The target is a bacterial DUF433 domain-containing protein: MLQEFLISRDQEVMGGTPVFAGTRVPVQALIEELMAGRSIHEFQEGYPRVETEQIIELLRRVSEMLETAHI

The starting binder is a nanobody: QVQLVESGGGSVQAGGSLRLSCAASGYNFIILATAWFRQAPGKGDERVAVIFIGNGYTNYADSVKGRFTISQDNAKNTVYLQMNSLKPEDTALYYCASVILDSDGELTLNWGQGTQVTVSS

Predicted complex (target, then binder):
């Protein structure tokens, strides 16, 4: 399920922490900024190497997983 | 590996309230979204509430709008379902499911064991 265009990890980058592919920005940073009340736009001002398409596709995949979920 | 454990189920009179908890534990994981599902005997499952990315977007089934509230306490890795004005038709086995980015960098859907809610008239 890992998308090589969205998320990568490398033992040499923050101990293998999942980052947006092509960057050293951890996915956790997006979560923390959104929980602090910042918009996606405000997040990208602080983390400009993360592309909008990466964020939107991540959120779309999360939504799809929940939409297709069954007990 | 991430484990989800529901709690807070039980029996209550119609008009009463319950608060369900969905606590996540494990190593090096990120919760991206959580939903509560329910299943009553002889019925299909129903997704009753969803929360995305902390205090982001929430959505509710029409059957529970105005009565149920989903929330998250990220410091405790716990999602709550506050259920007010309970009705007999809310009787069901309630499950939480979370979309989690795990320590291997994979998006996974993880389910709890379920907690029974019984509402008597």
């Amino acid at each position: 399920m890992l998308q090589e265009f969205l998320i990568s990890r490398d033992q040499e980058v923050m101990g293998g922490t999942p980052v947006f592919a092509g960057t050293r920005v951890p996915v956790q940073a997006l979560i923390e900024e959104l929980m602090a009340g910042r918009s996606i736009h405000e997040f990208q001002e602080g983390y400009p190497r993360v592309e909008t398409e990466q964020i939107i596709e991540l959120l779309r995949r999360v939504s799809e997983m929940l939409e297709t979920a069954h007990i | 590996q991430v484990q989800l454990v529901e709690s807070g189920g039980g029996s209550v009179q119609a008009g009463g309230s319950l608060r369900l908890s969905c606590a996540a534990s494990g190593y090096n994981f990120i919760i991206l979204a959580t939903a509560w599902f329910r299943q009553a005997p002889g019925k299909g499952d129903e997704r009753v509430a969803v929360i995305f990315i902390g205090n982001g977007y929430t959505n509710y089934a029409d059957s529970v709008k105005g009565r149920f509230t989903i929330s998250q306490d990220n410091a405790k890795n716990t999602v709550y379902l506050q259920m007010n004005s309970l009705k007999p038709e809310d009787t069901a086995l309630y499950y939480c499911a979370s979309v989690i980015l795990d320590s291997d960098g994979e998006l996974t859907l993880n389910w709890g064991q379920g907690t029974q809610v019984t509402v008597s008239s």

The site is largely hydrophobic, with target Val27, Ile31, Leu58, Val62, Met65 and Leu66 on helices, and Ile7, Arg9, Pro18 and the tail, Ala69 to Ile71, in loops. Numbering is sequential along each chain, and the residues a binder position touches are always the target's.

Every structure and effect on binding here is computed, a prediction model's judgment rather than a measurement. Each variant is compared with the template, the best design so far.

## Positions 53 and 99

Binder Ile53 grazes Met35, while Val99 sits against Val62, Met65 and Leu66. What does Ile53→Tyr + Val99→Leu do?

The variant scores far below the template, and the model cannot place it reliably. Either larger side chain may crowd the helices.

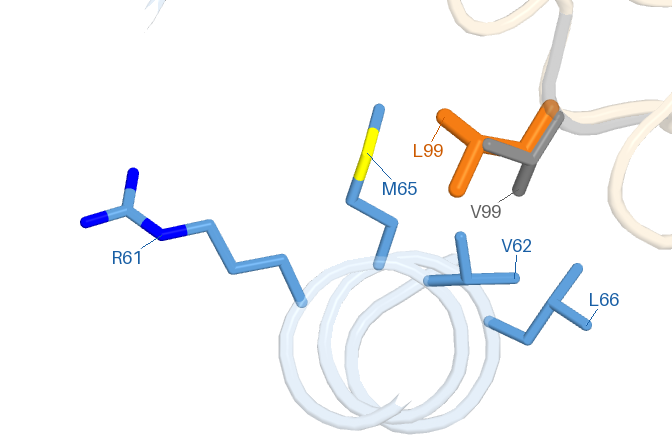
Val99→Leu near target Val62, Met65 and Leu66, with the old side chain gray, the new one orange and target residues blue. Each close-up shows one of several predicted models, with close polar atoms joined by dashes; the discussion ignores those that don't recur across predictions.

## Positions 104 and 105

In CDR3, Asp104 makes a salt bridge and a backbone hydrogen bond with Arg9, and Gly105 skims Ile7, Arg9 and Pro18. How does Asp104→Leu + Gly105→Ile fare?

It is a poorer predicted binder. Ile105 meets Gln3, Ile7, Ser8 and Arg9, but that packing may not repay the lost salt bridge.

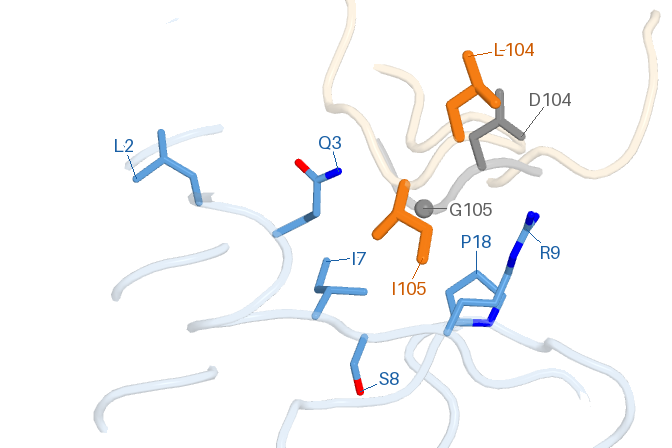
Asp104→Leu + Gly105→Ile beside target Gln3, Ile7 and Arg9.

## Position 101

Leu101 of CDR3 nestles among Ile7, Pro18 and Val27. What follows from Leu101→Trp?

A weaker binder is expected. Tryptophan keeps those partners, adds Ile31 and hydrogen-bonds to Gln28, yet binder Asp104 loses its salt bridge. The bulky ring perhaps displaces the loop.

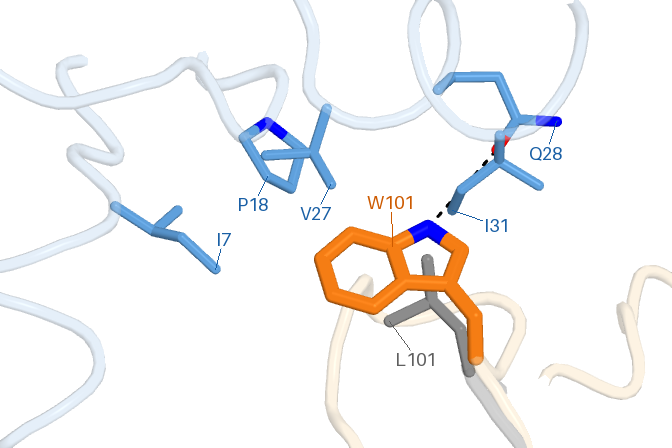
Leu101→Trp among target Ile7, Pro18, Val27 and Gln28.

## Position 30

Ile30 of CDR1 rests on Val27 and Gln28. Does Ile30→Leu, which only moves a branch, matter?

The variant scores above the template and replaces it. Leu30 also reaches Ile31, suggesting a closer fit to the helix, and binder Ser103 gains a backbone hydrogen bond to Arg9.

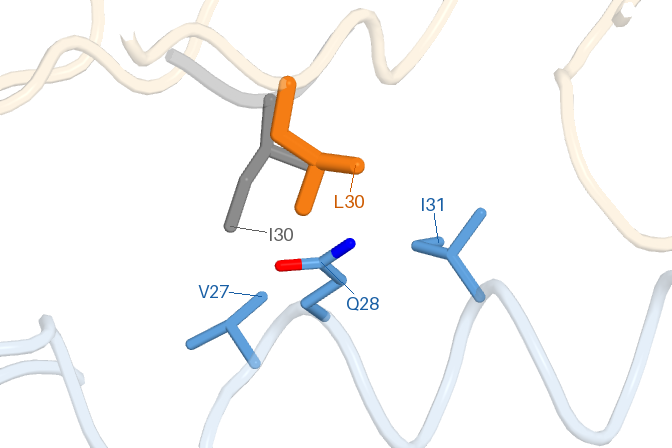
Ile30→Leu with target Val27, Gln28 and Ile31.

## Positions 53 and 105

Ile53 of CDR2 now brushes Ile31 and Met35, and the backbone of binder Gly105 hydrogen-bonds to Gln3. What about Ile53→Thr + Gly105→Ala?

By the model, this variant is more likely to bind, and both changes carry forward. Thr53 stays peripheral, while Ala105 settles against Pro18. Its methyl may fill a small gap, though either change could be responsible.

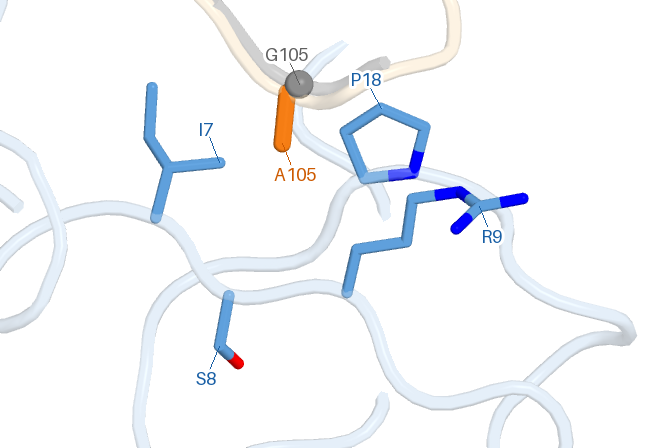
Gly105→Ala near target Arg9 and Pro18.

## Positions 99 and 108

In CDR3, Val99 contacts Val62, Met65 and Leu66, whereas Thr108 hardly reaches Met65. Where does Val99→Leu + Thr108→Val land?

It scores far below the template, with no dependable placement. Both variants carrying Leu99 fare this way, suggesting a space sized for valine, although neither isolates that change.

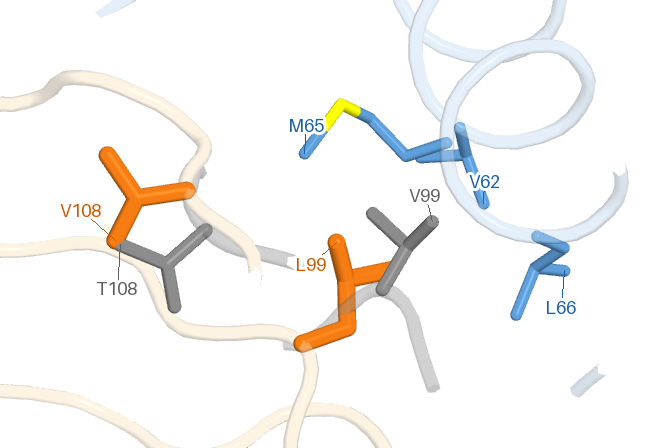
Val99→Leu + Thr108→Val by target Val62, Met65 and Leu66.

## Positions 32 and 50

Leu32 of CDR1 bridges Ile31 and Val62, and Val50 of CDR2 grazes Leu66. What comes of Leu32→Tyr + Val50→Gly?

Binding becomes much less likely, by the model, which finds no convincing complex. Burying a hydroxyl could be costly, or glycine could loosen the binder's strand.

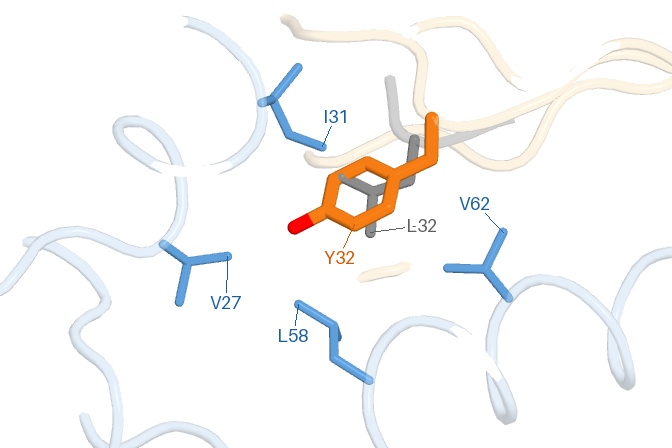
Leu32→Tyr amid target Val27, Ile31, Leu58 and Val62.

## Position 32

How does Leu32→Phe alone behave in that spot between Ile31 and Val62?

It scores about level with the template, which stays unchanged. Phe32 adds Val27 and Leu58 to its partners, so a ring appears to fit, but the extra contacts bring no clear gain.

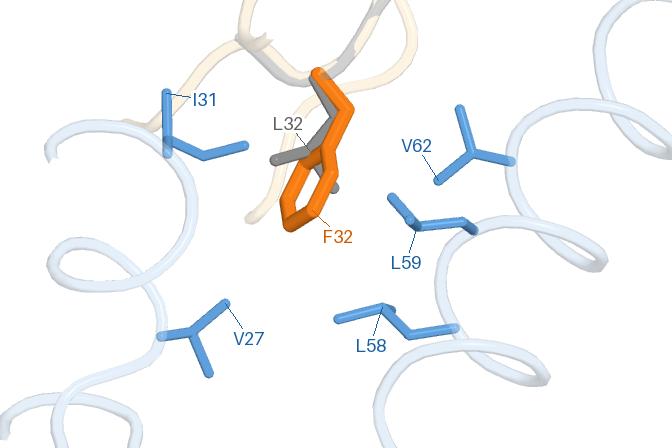
Leu32→Phe amid target Val27, Ile31, Leu58 and Val62.

## Position 101 again

What happens when Leu101→Ser puts a small polar group where leucine meets Ile7, Pro18 and Val27?

The result is a much poorer predicted binder that cannot be docked with confidence. Serine probably leaves this hydrophobic patch uncovered. Taken with tryptophan, it points to a need for a medium-sized nonpolar residue.

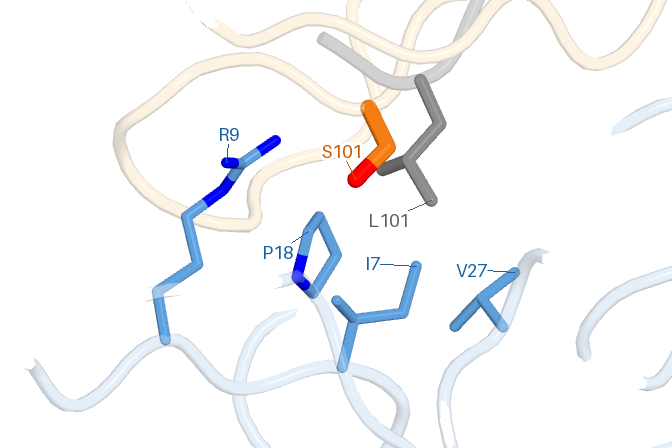
Leu101→Ser facing target Ile7, Pro18 and Val27.

## Positions 101 and 105

Binder Leu101 covers that same patch, and Ala105 leans on Pro18. How does the model treat Leu101→Tyr + Ala105→Arg?

It expects a far weaker binder and offers no trustworthy arrangement. Both side chains are larger and more polar, and either may be hard to accommodate near Pro18.

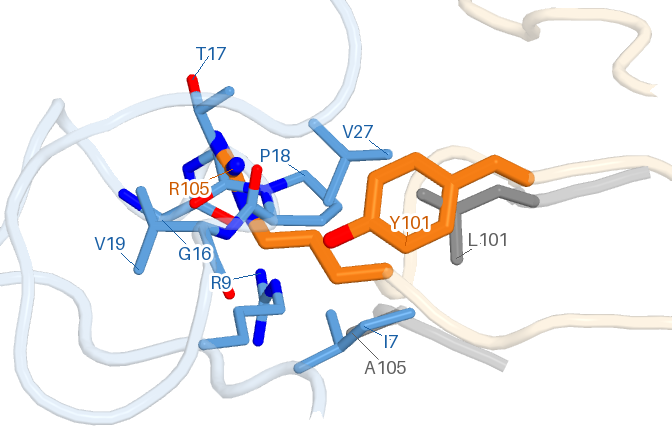
Leu101→Tyr + Ala105→Arg around target Ile7, Arg9, Pro18 and Val27.

## Positions 32 and 108

With binder Leu32 against Ile31 and Val62, and Thr108 skimming Met65, what does Leu32→Val + Thr108→Ile bring?

The variant scores far below the template. Both positions keep their partners, so local contacts do not explain the drop. Elsewhere, binder Leu30 loses Val27, and framework Phe37 and Asp45 lose interactions with Ile71, hinting at altered seating.

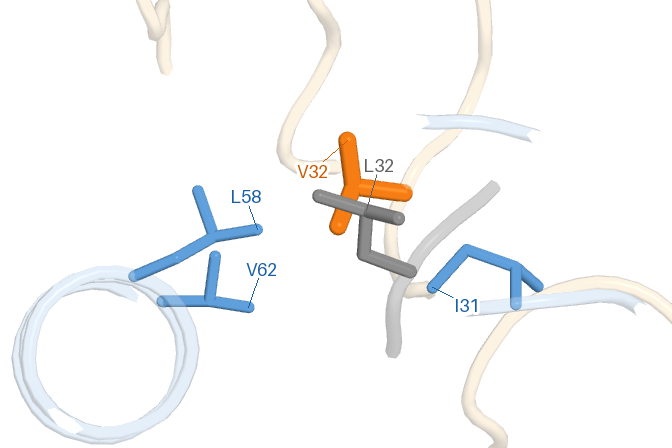
Leu32→Val beside target Ile31, Leu58 and Val62.

## Position 107

Leu107 of CDR3 lies against Gln3, Leu58, Arg61 and Met65. Does Leu107→Gln suit these mixed surroundings?

It is less likely to bind, by the model. Gln107 hydrogen-bonds to Gln3 and the Leu58 backbone but gives up Arg61 and Met65. The new bonds apparently do not replace leucine's nonpolar packing.

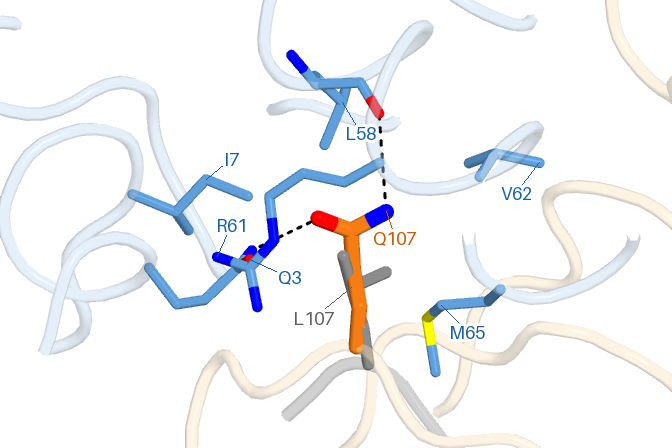
Leu107→Gln among target Gln3, Leu58, Arg61 and Met65.

## Positions 54 and 104

Gly54 of CDR2 shares a backbone-to-backbone hydrogen bond with Met35, and binder Asp104 now only brushes Arg9. What is the effect of Gly54→Met + Asp104→Phe?

This pair gives a poorer predicted binder. Met54 keeps the bond and reaches target Leu30, Ile31, Leu34 and Leu59, while Phe104 stays marginal. The binder's own Leu30 loses Val27, so the added bulk may disturb neighboring packing.

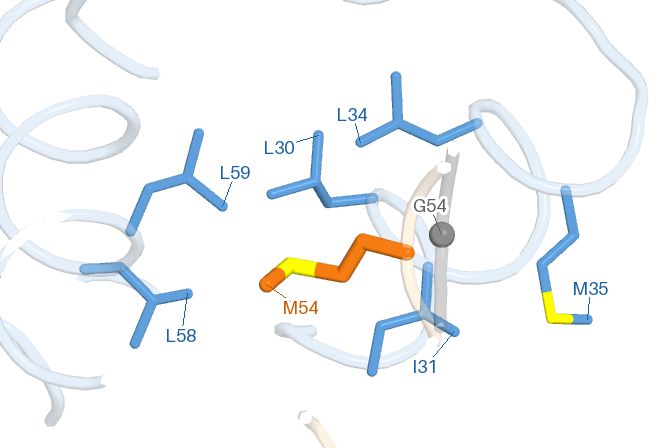
Gly54→Met near target Ile31, Leu34, Met35 and Leu59.

## Position 54

Starting from the same backbone bond to Met35, how does Gly54→Lys compare?

It is expected to be a much weaker binder. Lys54 touches Leu34, the bond disappears and the nanobody shifts, pulling binder Leu30 off Val27 and Gln28. Glycine plausibly allows a close approach that long side chains disturb.

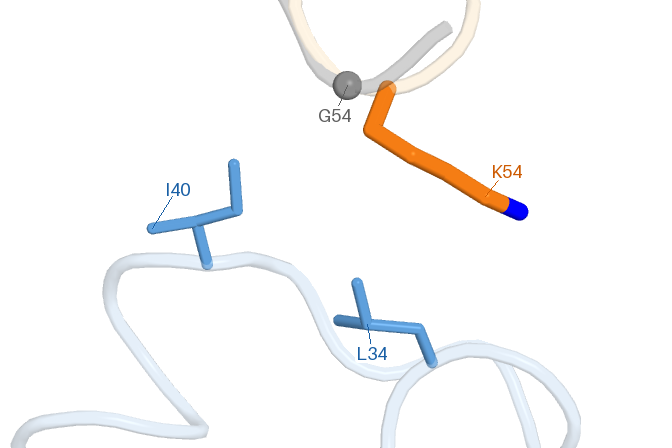
Gly54→Lys with target Leu34 and Ile40.

## Positions 30 and 109

Binder Leu30 covers Val27, Gln28 and Ile31, and Leu109 of CDR3 rests on Ala69. What does Leu30→Pro + Leu109→Tyr yield?

It scores far below the template, and its position on the target is uncertain. Proline may distort CDR1, or tyrosine may crowd the target's tail.

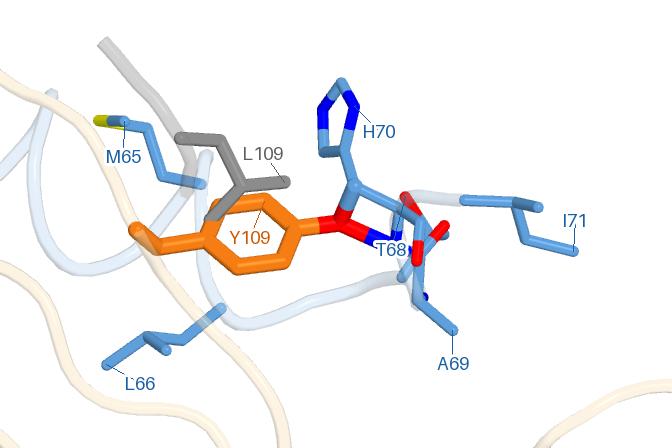
Leu109→Tyr alongside target Met65, Ala69 and His70.

## Positions 32 and 55

Binder Leu32 still spans Ile31 and Val62, and Asn55 of CDR2 grazes Leu34. How does Leu32→Phe + Asn55→Asp turn out?

It is a better predicted binder and becomes the template. Phe32 again adds Val27 and Leu58, while Asp55 scarcely meets Leu34. Since Phe32 alone is neutral, the gain seems to need Asp55, by itself or with the ring, though its contacts do not show why.

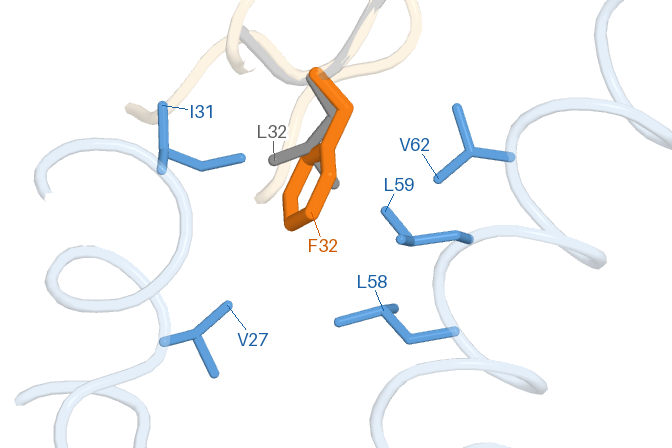
Leu32→Phe surrounded by target Val27, Ile31, Leu58 and Val62.

## What the predictions favor

The best design carries Ile30→Leu + Leu32→Phe + Ile53→Thr + Asn55→Asp + Gly105→Ala and scores far above the start, with a confidently modelled interface: QVQLVESGGGSVQAGGSLRLSCAASGYNFLIFATAWFRQAPGKGDERVAVIFTGDGYTNYADSVKGRFTISQDNAKNTVYLQMNSLKPEDTALYYCASVILDSDAELTLNWGQGTQVTVSS

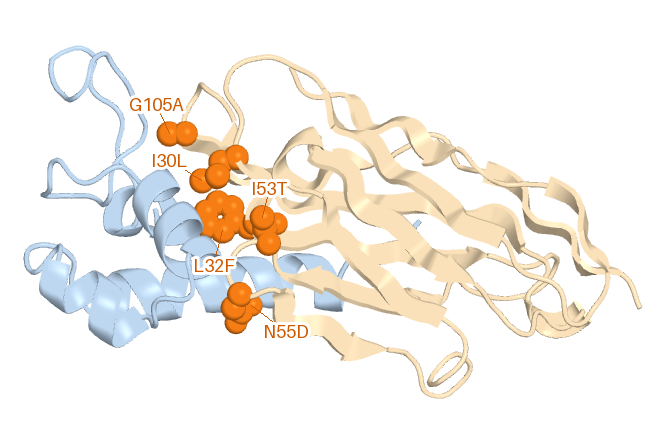
The final complex, with the target pale blue, the binder pale orange and side chains that differ from the start as orange spheres.

The predictions favor closely sized hydrophobic side chains on the binder: leucine at 30 and phenylalanine or leucine at 32 around Ile31, valine at 99 and leucine at 107 against the helix bearing Met65, and leucine at 101 by Pro18. Small residues suit the edges, with Gly54 bonding to the Met35 backbone and Ala105 against Pro18. Polar Thr53 and Asp55 are favored in the pairs tried.

Framework Phe37, Asp45, Tyr95 and Trp111 join binder Leu109 in holding the target's tail, and framework Arg47 forms a salt bridge with Glu67, though no variant tests the framework.

The model disfavors long side chains at 54, much larger or smaller ones at 101, polar replacements at 101 and 107, and probably extra bulk at 99. Added contacts alone are a poor guide here, because they often come at the expense of existing ones.